# Remodeling a nanobody against a Lachnospiraceae S1 motif domain-containing protein

Target, the S1 motif domain-containing protein: MLVRILNVRRESLEGMGVNADVKSVTQDTQHENLKKCRVQSKYAGKVTDVYNGVVYIRLSNGANAVAYACYDYRTPGEKDDVSFAVTKIDEERGVAVGIITRIIRQNL

Starting nanobody: QVQLQESGGGLVQPGGSLRLSCAASGDISNLIAQGWYRQSPGKQRELVATIDDNGFTFHVYSVKGRFTISRENAKNAWYLQMNSLKPEDTGVYYCHAFSSDLRMSWGQGTQVTVSS

Predicted complex (target, then binder):
Amino acid sequence: MLVRILNVRRESLEGMGVNADVKSVTQDTQHENLKKCRVQSKYAGKVTDVYNGVVYIRLSNGANAVAYACYDYRTPGEKDDVSFAVTKIDEERGVAVGIITRIIRQNL
Amino acid sequence: QVQLQESGGGLVQPGGSLRLSCAASGDISNLIAQGWYRQSPGKQRELVATIDDNGFTFHVYSVKGRFTISRENAKNAWYLQMNSLKPEDTGVYYCHAFSSDLRMSWGQGTQVTVSS
């Protein structure tokens, strides 16, 4: 659920921002999907939010990701389709960390 | 919180060189990536180069072969060596750092002007 992702980025590293039932299901599913991610591999995804230079992405394999950089000279925005490269797996927060290597499609 | 301070900007002729430095202080133990962005007049801030905690670097195509990012962990500092500067490189250069708490920190910016 998109609201859960946004709340995580605003509340703190542990705060998740979700209610208990949704949080439990989301965390279990995120750890399962995160196991599909490998460092140095690329995945397609859709931008779910952009805040203070950080880009939040739902990958097509279902994992959540955060990008600290965008290699495309265009600025990624919400709903854009992107190619994301994993540089690190953050198991505690349930996210893949990395960079956007390309904006595939800018959507409105 | 993390404080970032840039230095080394200035006015230089086309073909010249500059070295930008970023010094980090404060809550620096959890930084996992560092880099440089720039903002040209009339444009949004764009990536120049990054380095991650494994030492892997990325450089955008427009600066590849001319700019080099490096890091000195012992000094909590990273650098952008800029060679063969072109008028298109003119802009405000910001260092940035990304932390394991998924937060981005930005410097105040340093002006680079390539005269023409």

The site combined hydrophobic strand residues (V54, V66, V97, I99), two loop tyrosines (Y68, Y71) and charged side chains such as K88 and R93. Both chains are numbered sequentially, without an antibody scheme.

The nanobody's CDR3 laid F98, L102 and M104 across the target's V54, V66 and Y68. In CDR2, D53 paired with target K88 and F58 rested on target Y71 and I99, while framework residues met target A69, Y71 and T75. All structures here were modeled, and the effects on binding are computed estimates that no experiment has tested.

## L102Y/R103N

L102Y/R103N was predicted to bind better than the starting design, and both changes were kept. In CDR3, L102 had lain against target V66 and R93. Tyrosine preserved those contacts, reached target V95 and V97, and hydrogen-bonded to target D90. A ring tipped with a hydroxyl plausibly suited this valine patch and its acidic edge. Binder position 103 made no lasting contact as either residue, so tyrosine was the likelier contributor, though it was not tested alone.

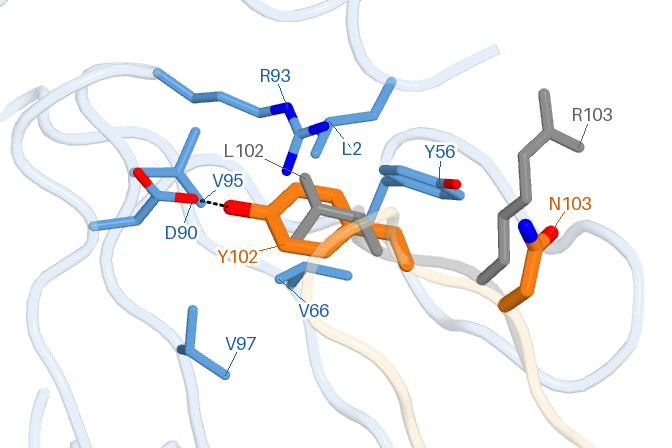
L102Y/R103N near target V66, D90, R93, V95 and V97, with old side chains gray, new ones orange and target residues blue. Each close-up shows one of several predicted models, with close polar atoms joined by dashes; the text counts only contacts that most of the models share.

## D52E/D53S

D52E/D53S ranked far lower than the best design so far. In CDR2, D52 had only grazed target Y68 and T87, and the longer glutamate hydrogen-bonded to both. Serine, however, gave up the salt bridge from D53 to target K88. That loss, or the cost of accommodating glutamate, may have outweighed the new bonds.

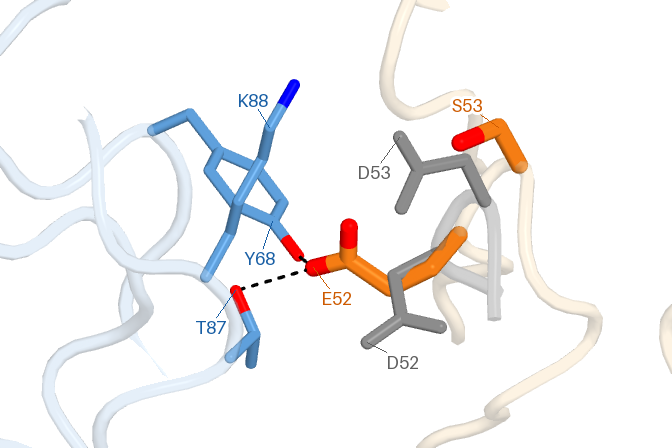
D52E/D53S beside target Y68, T87 and K88.

## D53W/F56M

Predicted binding improved with D53W/F56M, and this CDR2 pair was carried forward. Tryptophan replaced the salt bridge to target K88 with packing against the same lysine, while methionine only brushed target Q40, where F56 had packed. An indole can cover a lysine's aliphatic stem, so the contact with K88 apparently did not have to be ionic.

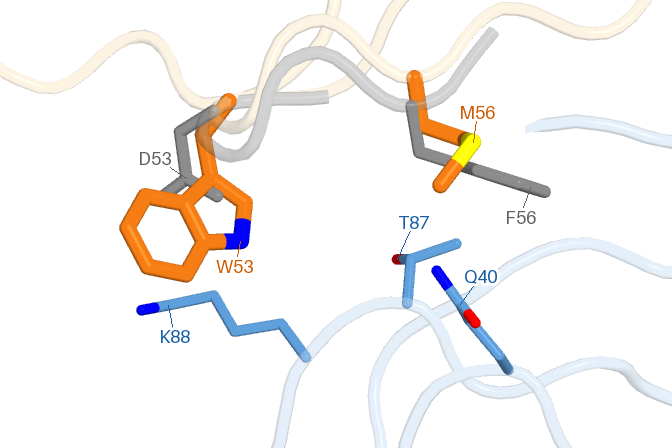
D53W/F56M with target Q40, T87 and K88.

## I32G/Y102E

I32G/Y102E was predicted to be strongly deleterious. The mutant could not be placed reliably on the target, leaving only the old contacts to interpret. Glutamate removed the CDR3 ring from the target's valines and may have been repelled by target D90. Glycine could also have loosened CDR1, where I32 had lightly touched target K88 and V97.

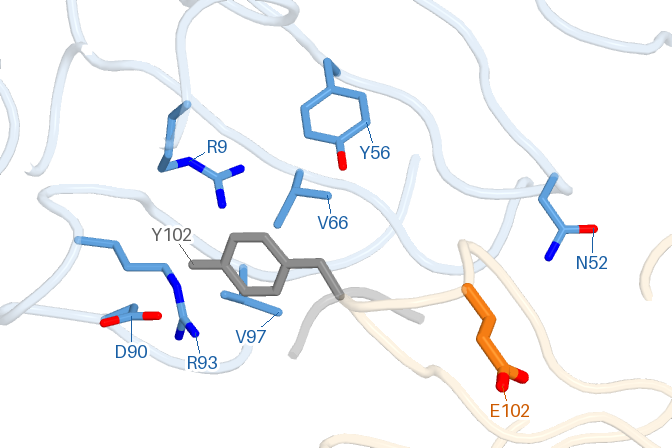
Y102E laid onto the earlier pose, near target V66, D90, R93 and V97.

## F58Y/F98Y

F58Y/F98Y was expected to reduce affinity sharply, and its binding mode was uncertain. F58 in CDR2 had contacted target Y71, T87 and I99, and F98 in CDR3 had sat against target V54 and Y68. Each change added only a hydroxyl, suggesting that at least one ring lacked room or a partner for a polar group.

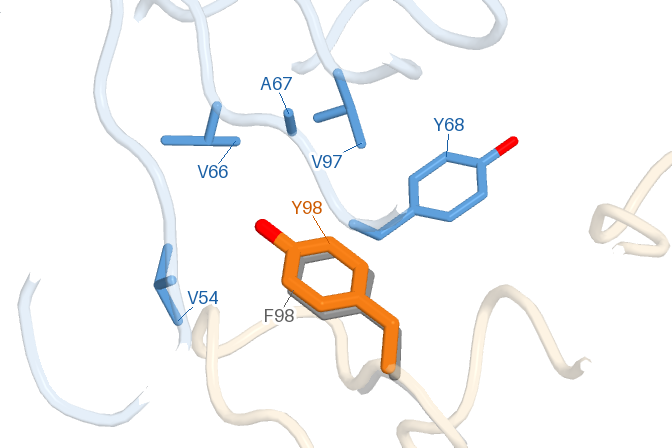
F98Y among target V54, V66, Y68 and V97.

## M56V/F98W

M56V/F98W ranked far below the best design so far and gave no dependable complex. Since M56 had hardly engaged target Q40, the simpler inference was that tryptophan was too bulky for the space F98 occupied against target V54 and Y68. An effect of valine on CDR2 remained possible.

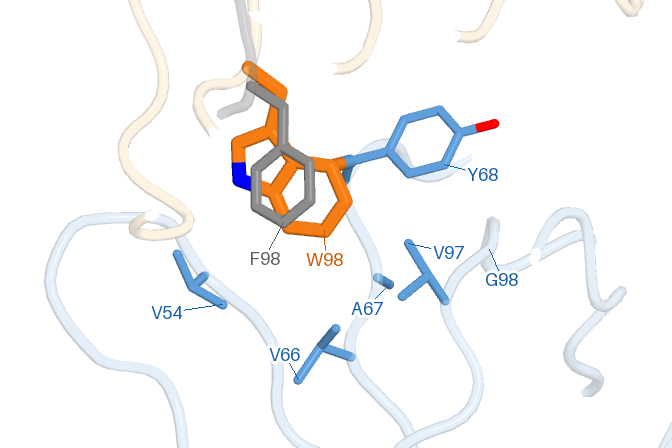
F98W beside target V54, V66, Y68 and V97.

## I32V/D52Y

Predicted binding fell steeply with I32V/D52Y, and no convincing orientation emerged. Both original contacts had been marginal, I32 with target K88 and V97, and D52 with target Y68 and T87, so they explained little. Tyrosine may have crowded the interface, or either change may have reshaped its loop.

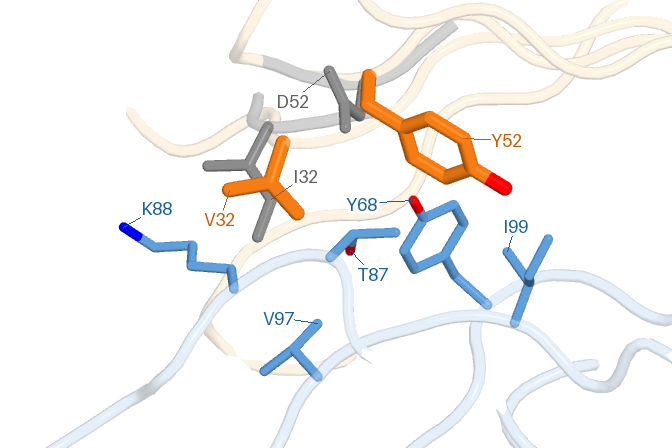
I32V/D52Y superimposed on the earlier pose, with target Y68, T87, K88 and V97.

## S100I/Y102M

The S100I/Y102M mutant was predicted to bind much worse. Isoleucine kept the backbone hydrogen bond to target R93, and the binder's D101 gained a salt bridge to that arginine. Methionine still touched target V66 and R93 but lost V95, V97 and the bond to D90. This resembled the starting leucine's footprint, supporting the idea that tyrosine's extra contacts mattered.

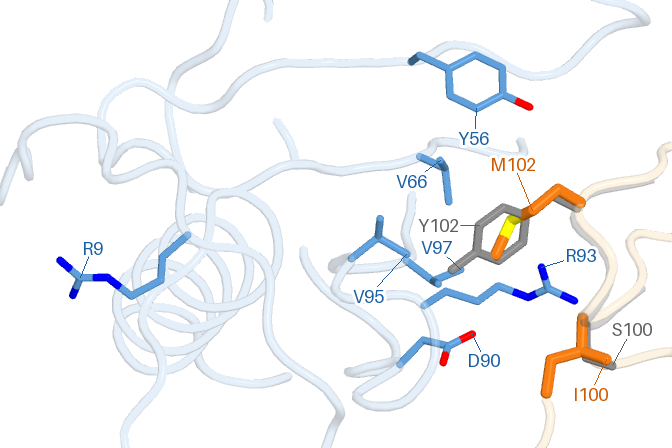
S100I/Y102M near target V66, D90, R93, V95 and V97.

## F58V/F98Y

F58V/F98Y ranked far lower, with no trustworthy placement on the target. Valine shortened the side chain facing target Y71, T87 and I99, while tyrosine again added a hydroxyl near target V54 and Y68. Suspicion fell on the recurring F98Y, although both mutants carrying it had also changed binder position 58.

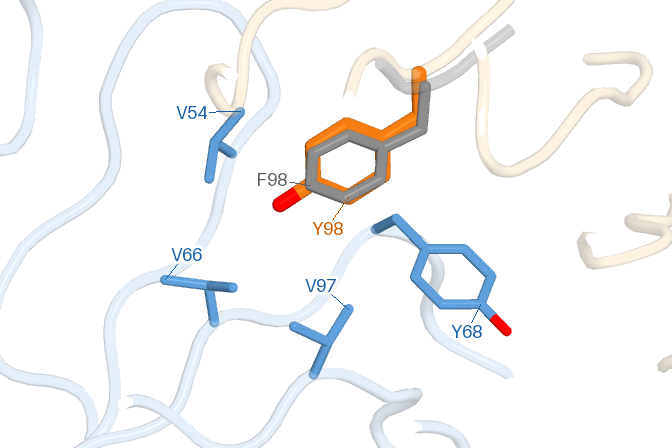
F98Y with target V54, V66, Y68 and V97.

## F98W/Y102K

A large loss of affinity was expected for F98W/Y102K, whose bound geometry was unresolved. Tryptophan enlarged the ring facing target V54 and Y68. Lysine could in principle pair with target D90, but it lacked tyrosine's flat surface for the valines and would bring positive charge near target R93.

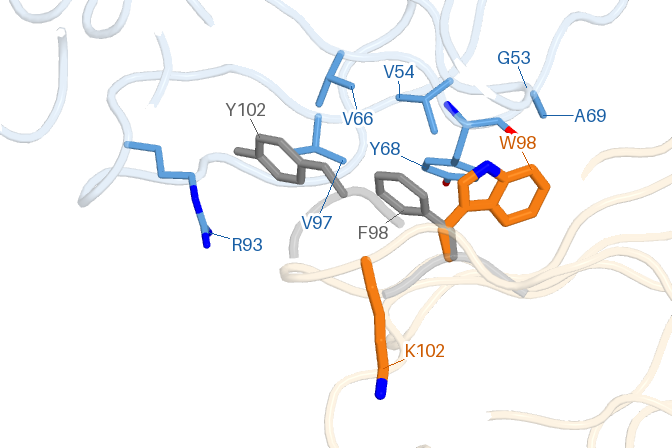
F98W/Y102K overlaid on the earlier pose, near target V54, V66, Y68 and R93.

## I32F/D52R

I32F/D52R greatly reduced predicted binding. Locally, contact increased: F32 packed against target K88 and V97, and R52 against target T87. Elsewhere, the binder's L47 lost target C70, and its H59 and V60 lost their backbone hydrogen bond and packing, respectively, with target Y71. The larger side chains may have tilted the nanobody away from that loop.

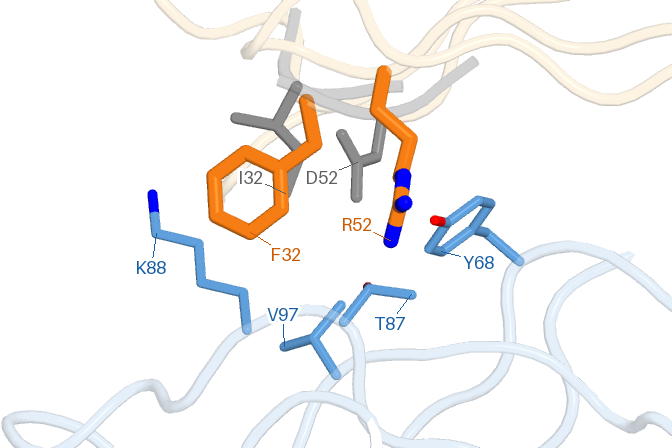
I32F/D52R beside target Y68, T87, K88 and V97.

## I28T/F58V

I28T/F58V ranked higher and became the best design so far. Valine retained the packing of F58 against target Y71 and I99 but let go of T87, and the binder's framework Y61 gained a backbone hydrogen bond to target Y71. A smaller side chain perhaps let that loop settle closer. Position 28 in CDR1 had no persistent contact before or after, though an indirect contribution was possible. The result also pointed to F98Y as the liability in F58V/F98Y.

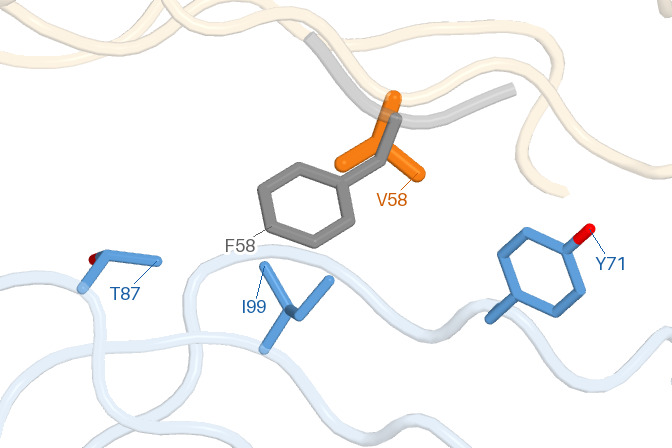
F58V with target Y71, T87 and I99.

## F98D/Y102R

F98D/Y102R was predicted to be highly deleterious, and the mutant found no well-defined position. F98 had by now been packing against target V54, V66 and Y68, with Y102 covering the adjoining valines. Replacing both rings with charged groups probably sacrificed that packing and made the surface costly to bury.

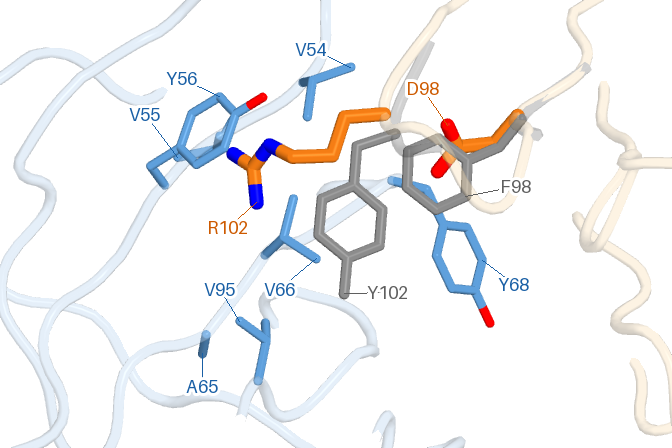
F98D/Y102R placed on the earlier pose, with target V54, V66, Y68 and V95.

## A33G/Y102T

A33G/Y102T ranked much lower and yielded no reliable binding mode. Glycine removed the CDR1 methyl group that had rested on target Y68. Threonine retained a hydroxyl but was presumably too short to span the target's valines and reach its D90. Either loss could have contributed.

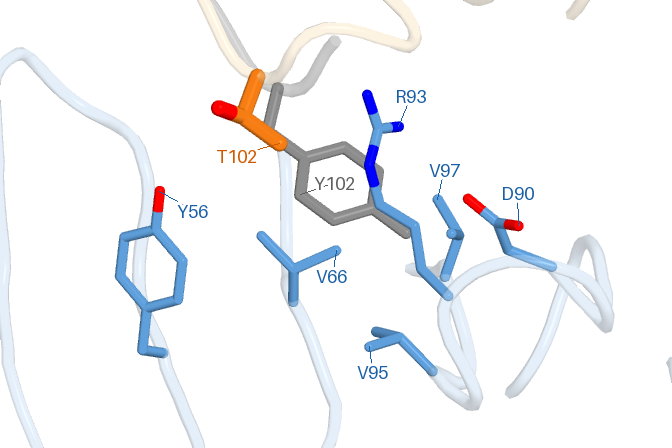
Y102T mapped onto the earlier pose, near target V66, D90, R93, V95 and V97.

## D52P/H59K

The CDR2 mutant D52P/H59K was predicted to bind far worse. Proline packed against target T87, while target Y71 gained a backbone hydrogen bond with the binder's K59 and packing from its L47. In exchange, W53 left target K88, F98 lost target V66, and M104 lost its backbone bond to target N52. Proline may have distorted CDR2, shifting the fit as far away as CDR3.

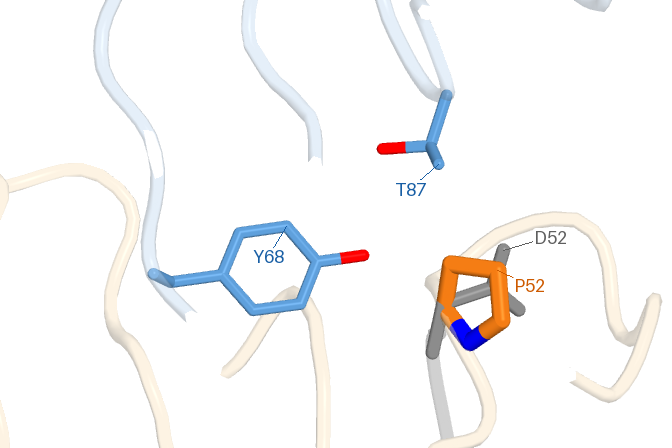
D52P beside target Y68 and T87.

## D101E/Y102T

D101E/Y102T was expected to reduce affinity substantially. Binder position 101 only skimmed target R93 with either acid. Threonine lost all of tyrosine's contacts, including the bond to target D90, and merely grazed target V54 and Y56. New packing between the binder's M104 and target G53 apparently could not compensate.

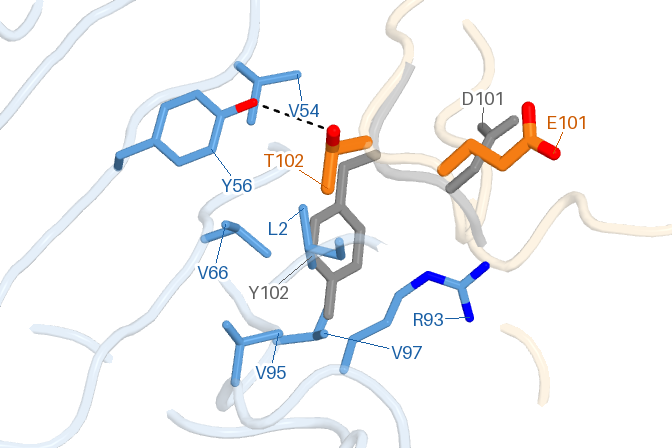
D101E/Y102T near target V54, Y56, V66 and R93.

## The final design: I28T/D53W/F56M/F58V/L102Y/R103N

The best design overall: QVQLQESGGGLVQPGGSLRLSCAASGDTSNLIAQGWYRQSPGKQRELVATIDWNGMTVHVYSVKGRFTISRENAKNAWYLQMNSLKPEDTGVYYCHAFSSDYNMSWGQGTQVTVSS

It combined L102Y/R103N, D53W/F56M and I28T/F58V, ranked far higher than the starting nanobody, and had a confidently predicted interface.

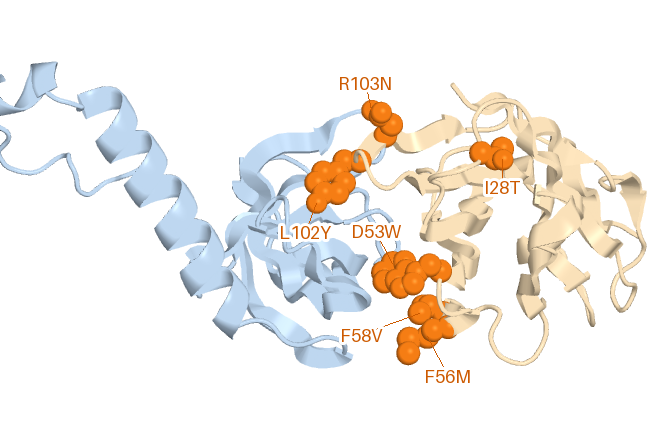
The final complex, with the target pale blue, the binder pale orange and side chains that differ from the start as orange spheres.

## What the predictions favored

Because changes came in pairs, preferences at single positions remained inferences. The clearest lay in CDR3, where the predictions favored phenylalanine at 98, against target V54, V66 and Y68, and tyrosine at 102, covering target V66, R93, V95 and V97 while bonding to D90. Every mutant that replaced either ranked far lower, even with another aromatic at 98.

In CDR2, the favored design had a broad aromatic at 53 against target K88 and a compact hydrophobic residue at 58 against target Y71 and I99. Unchanged residues completed the interface. A33 and M104 packed against target Y68, S100 bonded to target R93, and M104 and W106 bonded to target N52. The framework's Y37, Q44, L47, V60 and Y61 held the target loop from A69 to T75.

The predictions argued against charged, short or flexible substitutes for the CDR3 rings. They also favored leaving the binder's I32 and D52 alone, despite their faint contacts: every mutant that changed either ranked far lower, and where it gained local contacts, it lost others across the interface.